User: The target is a DNA-binding protein from Salinicoccus: MPMFVAENEEQLLEVFKKVAKQIQPHQEKDERLYLSVKDFAKDTGISETFLRTHILYDDRFKRFVSQIDRKIYIKRHEGRRALEKIMDDYRR

The starting nanobody, numbered sequentially like the target, is: QVQLQESGGGLVQPGGSLRLSCAASGSFSYINQNGWYRQDPGKGRELVALIDIDGFIDYAGSVKGRFTISRDNAKNTVYLEMSSLKPEDTAVYYCNAIATLSDGDFTQFWGQGTQVTVSS

All structures and binding outcomes here are computed predictions, not measurements.

Rate two binder swaps made together: D to K at position 54 and T to P at position 100. D54 grazes target K71, and T100 hydrogen-bonds to target Q67.

Model: Very harmful, by prediction. No reliable pose emerges. Proline may cost the Q67 bond, and lysine may be repelled by the basic target surface.

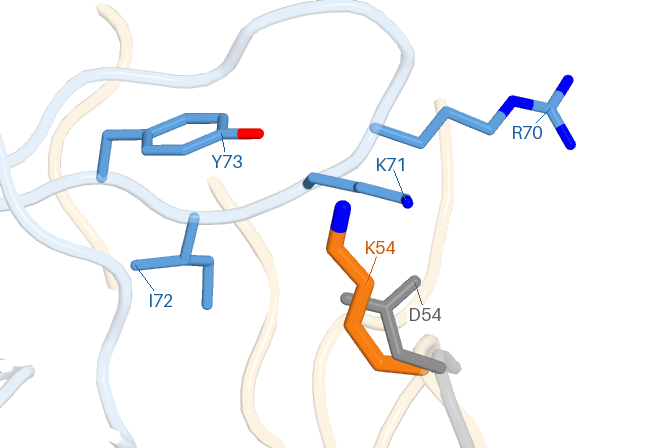
D to K at position 54, overlaid on the earlier pose near target R70 and K71, with the old side chain gray, the new orange and the target blue. Here and below, any dashes link polar atoms that lie close in one sampled model; the text goes by what most predictions agree on, which may be fewer bonds.

User: Do D to Q at position 54 and F to I at position 106 improve or worsen binding? D54 skims target K71; F106 rests against target L56, Y57 and I72.

Model: Neither; the prediction is neutral. Of those three partners, I106 keeps only Y57, while Q54 settles against target K71, possibly compensating. The starting design remains the current lead.

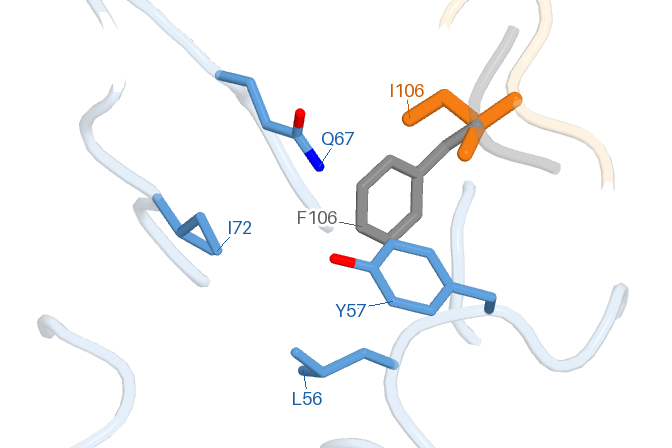
F to I at position 106, with target L56, Y57 and I72.

User: Would F to Q at position 56 with D to S at position 58 beat the current lead? F56 lies against target E48 and R52; D58 hydrogen-bonds to target T49.

Model: It is predicted to fall far short, with no dependable pose. Losing the ring, the hydrogen bond or both could be responsible.

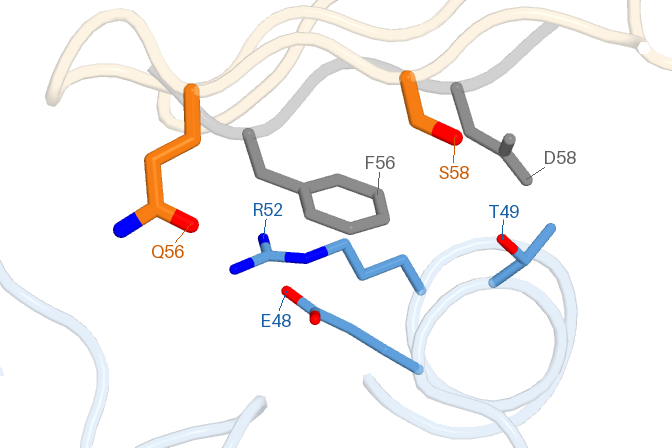
F to Q at position 56 and D to S at position 58, with target E48, T49 and R52.

User: Do Y to S at position 30 and Q to R at position 108 make a better or worse binder? Y30 hydrogen-bonds to target Q67 and contacts R70; Q108 hydrogen-bonds to target Y57.

Model: A far better predicted binder, which becomes the current lead. S30 only brushes target Q67, but R108 bonds to the target's T53 backbone and binder F106 reaches target V65. The loops may seat better, though neither swap can be credited alone.

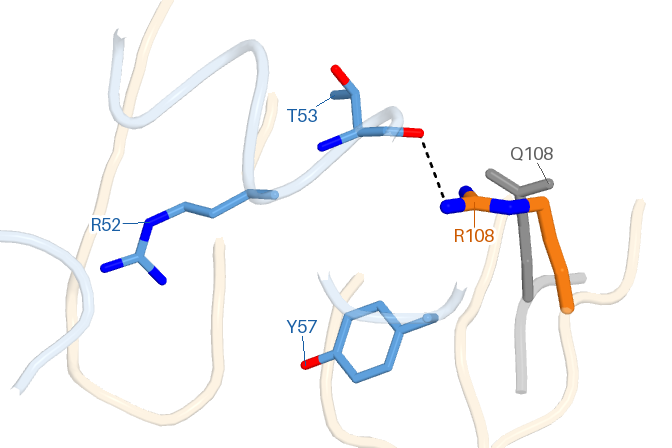
Q to R at position 108, with target R52, T53 and Y57.

User: Rate S to R at position 29 with N to A at position 32. S29 has no stable contact; N32 hydrogen-bonds to target Q67.

Model: Beneficial, by prediction, and both carry forward into the current lead. A32 makes little contact, but binder R29, S30 and T100 gain hydrogen bonds to target Q67, perhaps outweighing the bonds lost at positions 32 and 108.

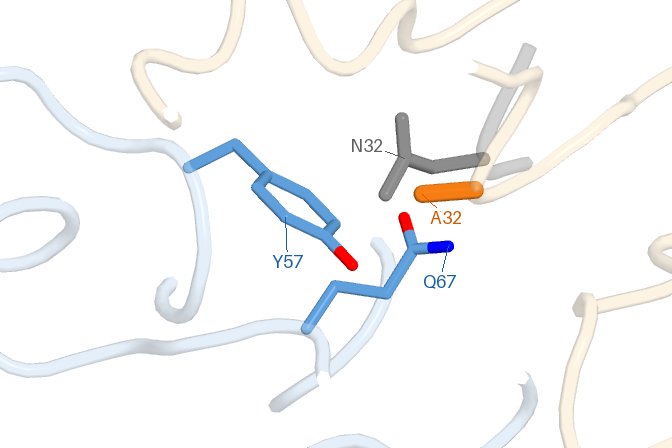
N to A at position 32, with target Y57 and Q67.

User: Do S to M at position 30 and D to G at position 105 improve or worsen binding? S30 hydrogen-bonds to target Q67; D105 forms a salt bridge with target K62.

Model: They sharply worsen predicted binding. Both interactions vanish, as does binder T100's bond to target Q67, which probably explains the drop.

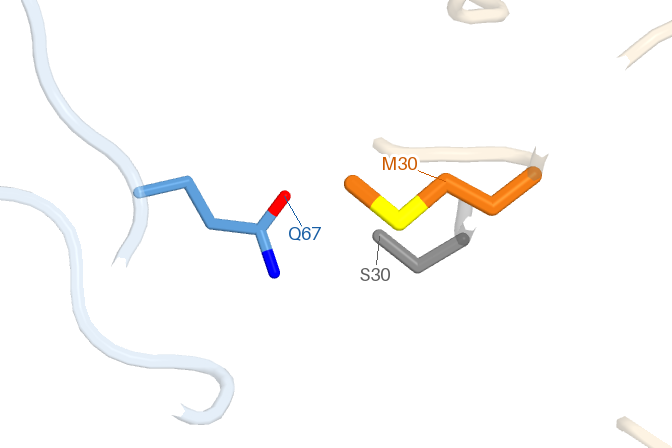
S to M at position 30, with target Q67.

User: Would D to H at position 54 with F to R at position 56 beat the current lead? D54 now pairs with target R52; F56 covers target E48, T49 and R52.

Model: It is expected to trail badly. No trustworthy pose emerges, plausibly because the swaps remove an acid and add positive charge beside target R52.

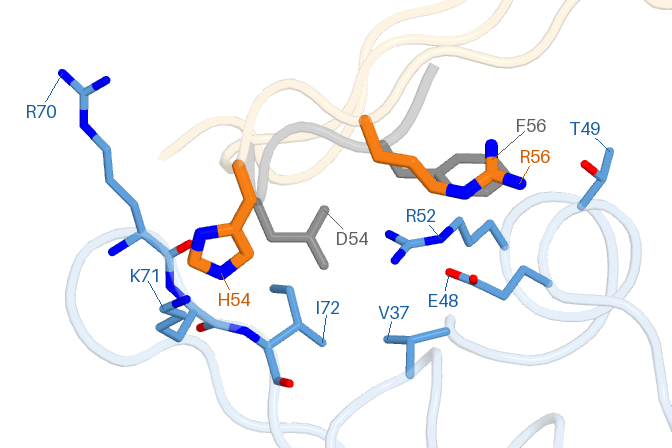
D to H at position 54 and F to R at position 56, overlaid on the earlier pose near target E48, R52 and K71.

User: Is the binder better or worse with S to Y at position 30 and I to F at position 98? S30 bonds to target Q67; I98 leans on target Y57.

Model: Much worse, as modelled. Both positions keep their partners, but binder T100 and F106 lose hydrogen bonds, suggesting that the added bulk displaces CDR3.

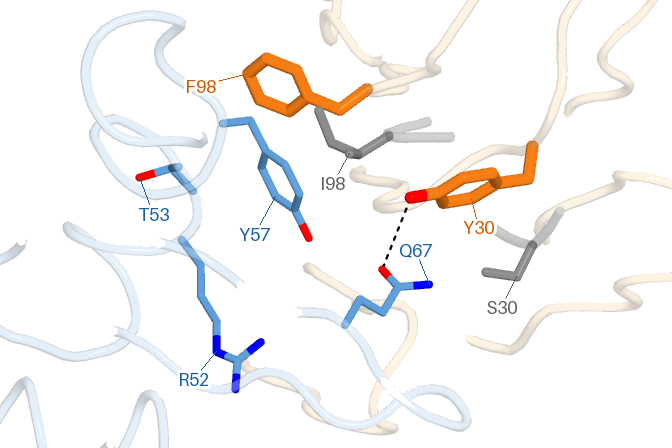
S to Y at position 30 and I to F at position 98, with target Y57 and Q67.

User: Rate D to E at position 54 with R to Q at position 108. D54 pairs with target R52; R108 now just skims target T53 and Y57.

Model: Neutral, by prediction, so the current lead stays. E54 keeps the salt bridge and adds another with target K71, while Q108 has no lasting contact. Either acid seems acceptable at position 54.

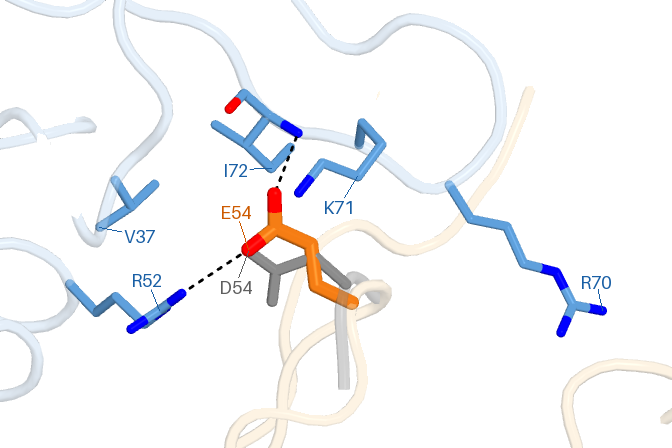
D to E at position 54, with target R52, K71 and I72.

User: Do D to E at position 58 and F to I at position 106 help or hurt? D58 bonds to target T49; F106 now spans target Y57, K62, V65, S66 and Q67.

Model: They hurt predicted binding greatly. E58 keeps its bond, but I106 loses target V65 through Q67, and binder L50 loses its packing. Since isoleucine is tolerated in an earlier variant, the cause may be the longer acid or the ring's broader role in the current lead.

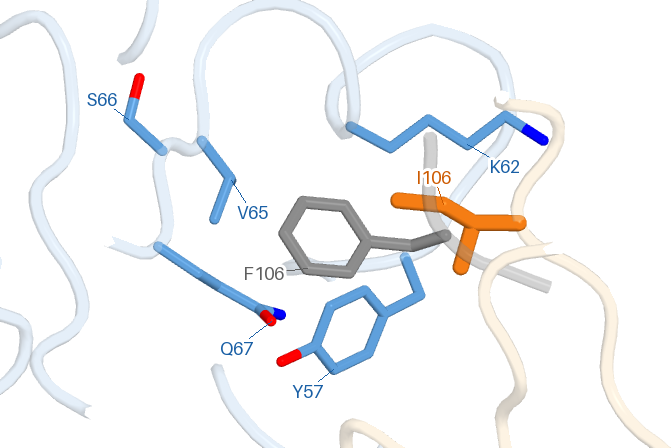
F to I at position 106, with target Y57, K62 and V65.

User: Would A to H at position 32 with T to I at position 100 beat the current lead? A32 grazes target Y57 and Q67; T100 hydrogen-bonds to that Q67.

Model: The prediction puts it far behind. H32 engages both target residues, but I100 disengages and binder S30 loses its bond. Histidine's gains apparently cannot replace that network.

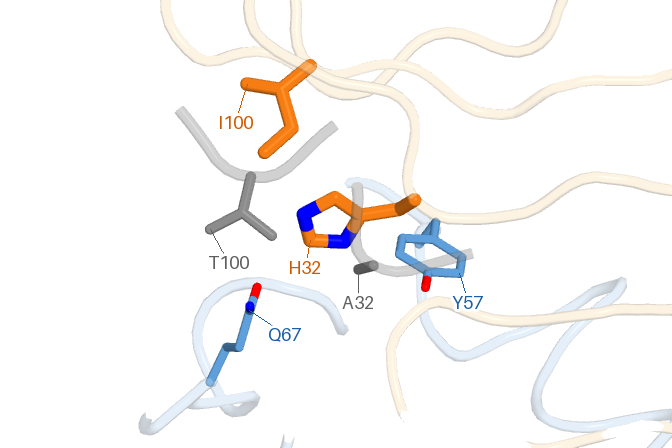
A to H at position 32 and T to I at position 100, with target Y57 and Q67.

User: Do L to G at position 50 and D to V at position 52 make a better or worse binder? L50 contacts target R52 and T53; binder D52 forms a salt bridge with target R52.

Model: A far worse one, computationally. G50 loses contact, and V52 touches the arginine without pairing with its charge. Both losses may contribute.

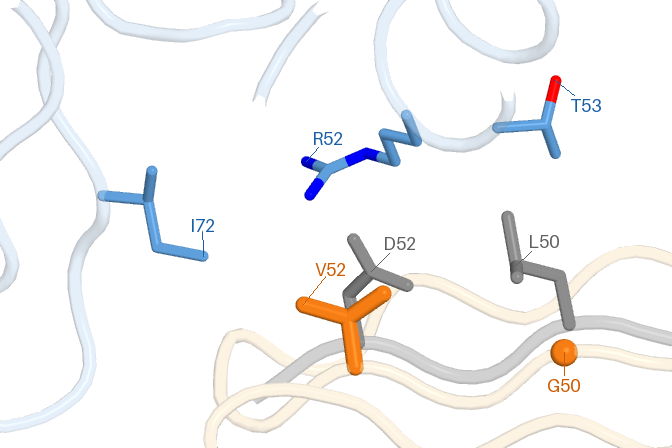
L to G at position 50 and D to V at position 52, with target R52 and T53.

User: Rate D to N at position 54 with F to V at position 56. D54 pairs with target R52; F56 covers target E48, T49 and R52.

Model: Strongly harmful, the prediction says, and the pose is uncertain. Removing both charge and ring probably loosens the hold around target R52.

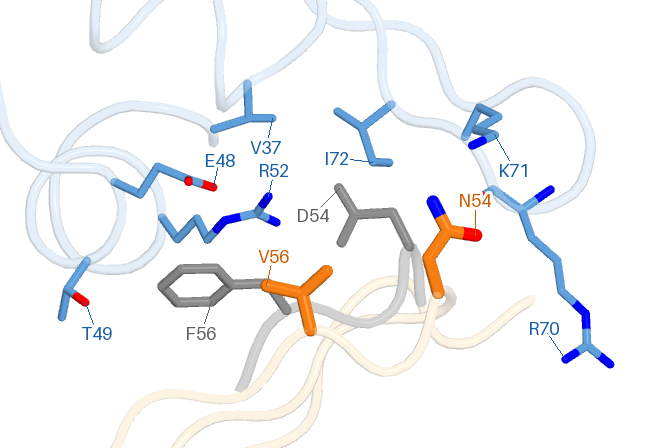
D to N at position 54 and F to V at position 56, overlaid on the earlier pose near target E48, T49 and R52.

User: Do A to S at position 32 and Q to P at position 33 improve or worsen binding? A32 brushes target Y57 and Q67; Q33 hydrogen-bonds to the target's R52 backbone.

Model: They worsen modelled binding severely. Neither new residue holds a contact, and two bonds to target Q67 disappear. Proline cannot donate glutamine's hydrogen bond and may distort CDR1.

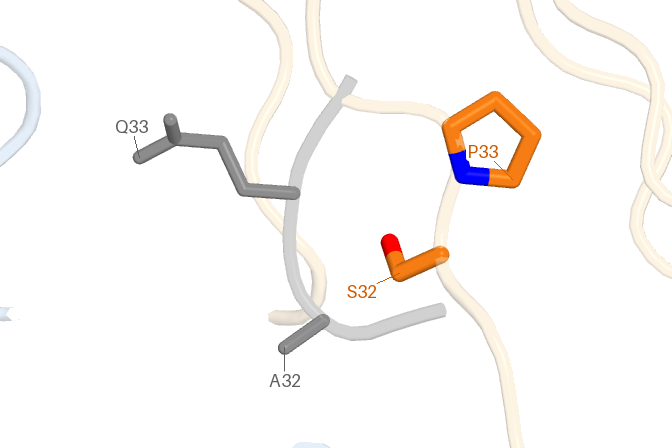
A to S at position 32 and Q to P at position 33, with the old binder overlaid on the new pose.

User: Would I to A at position 53 with F to L at position 56 beat the current lead? I53 touches target R70 and I72; F56 touches target E48, T49 and R52.

Model: It is predicted to lose by a wide margin. A53 retains only target R70, and L56 only target R52, so the smaller side chains likely cover too little surface.

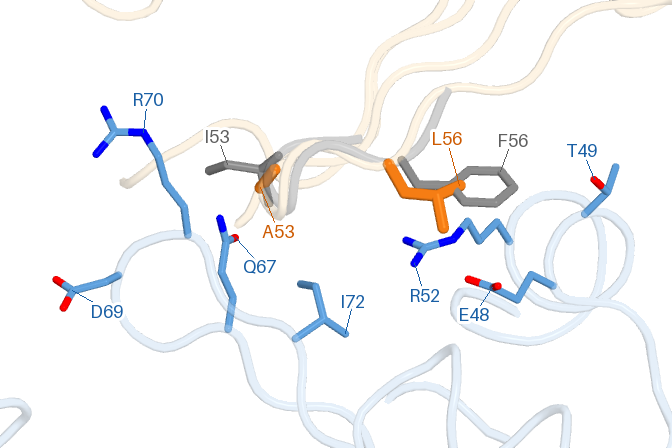
I to A at position 53 and F to L at position 56, with target E48, R52, R70 and I72.

User: Is the binder better or worse with S to A at position 30 and Q to Y at position 33? S30 bonds to target Q67, and Q33 to the target's R52 backbone.

Model: Worse, as predicted. Y33 keeps the backbone bond and adds packing, but A30 cannot bond through its side chain, and binder L50, F56 and F106 each lose a contact. Those losses seem to dominate.

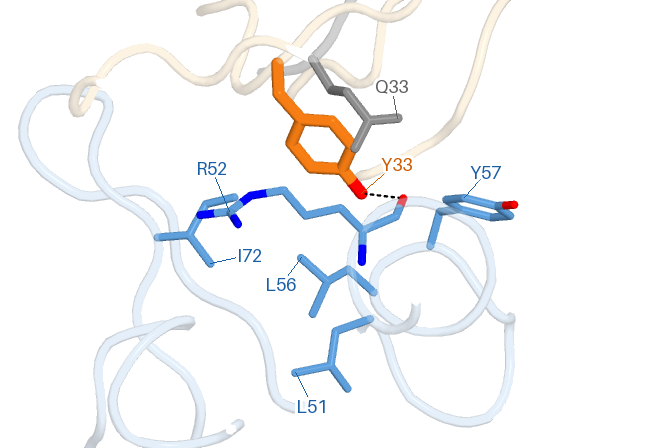
Q to Y at position 33, with target R52, L56 and I72.

User: Rate Q to Y at position 33 with F to L at position 106. Q33 bonds to the target's R52 backbone; F106 spans target Y57, K62 and V65 through Q67.

Model: Harmful, by prediction. Y33 trades its bond for contact with target Y57. L106 keeps a backbone bond to target K62 but packs against Y57 alone, so reduced coverage may contribute.

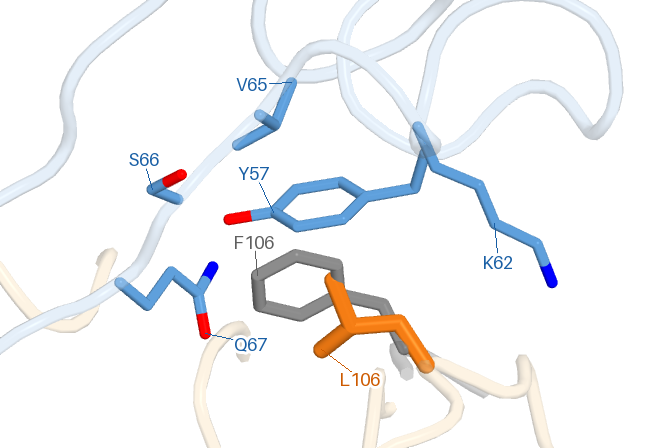
F to L at position 106, with target Y57, K62 and V65.

User: Do R to K at position 29 and F to M at position 56 improve or worsen binding? R29 bonds to the target's Q67 backbone; F56 covers target E48, T49 and R52.

Model: They worsen computed binding. K29 finds no stable partner, and M56 reaches only target R52. Preserving charge and hydrophobicity seems insufficient when the shapes change.

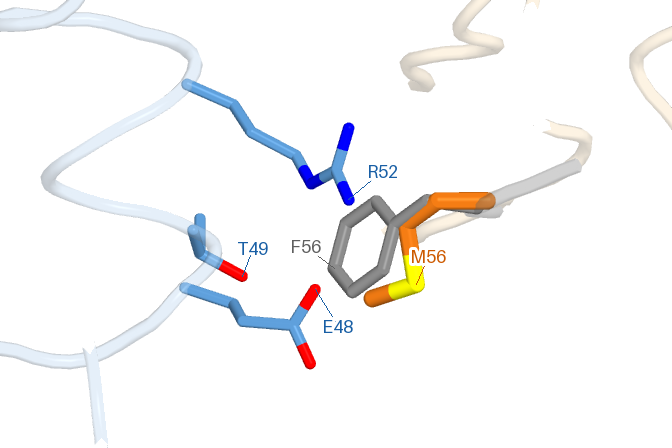
F to M at position 56, with target E48, T49 and R52.

User: Which design is best overall, and what does this target want?

Model: The best carries S to R at position 29, Y to S at position 30, N to A at position 32 and Q to R at position 108. It is predicted to bind far better than the start: QVQLQESGGGLVQPGGSLRLSCAASGSFRSIAQNGWYRQDPGKGRELVALIDIDGFIDYAGSVKGRFTISRDNAKNTVYLEMSSLKPEDTAVYYCNAIATLSDGDFTRFWGQGTQVTVSS

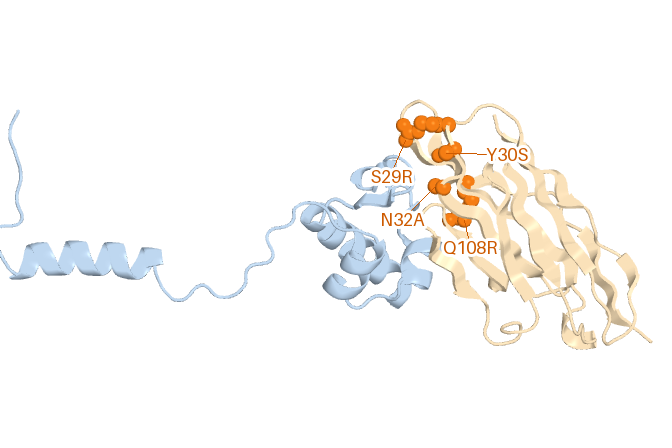
The final complex, with the target pale blue, the binder pale orange and changed side chains as orange spheres.

The predictions favor surrounding target R52 with acids at binder positions 52 and 54, hydrophobic packing from L50 and F56, and glutamine at 33 reaching its backbone. Nearby, binder I53 covers target R70 and I72, and D58 bonds to target T49. Target Q67 takes hydrogen bonds from binder R29, S30 and T100, with a small residue at 32. In CDR3, I98 and F106 pack against target Y57, while D105 pairs with target K62.

They disfavor positive charge at binder positions 54 and 56, shrinking the CDR2 hydrophobic residues, extra bulk at 30, and proline at 33 or 100. Every variant replacing F56 fares worse, but because all swaps come in pairs, each single-position preference remains an inference.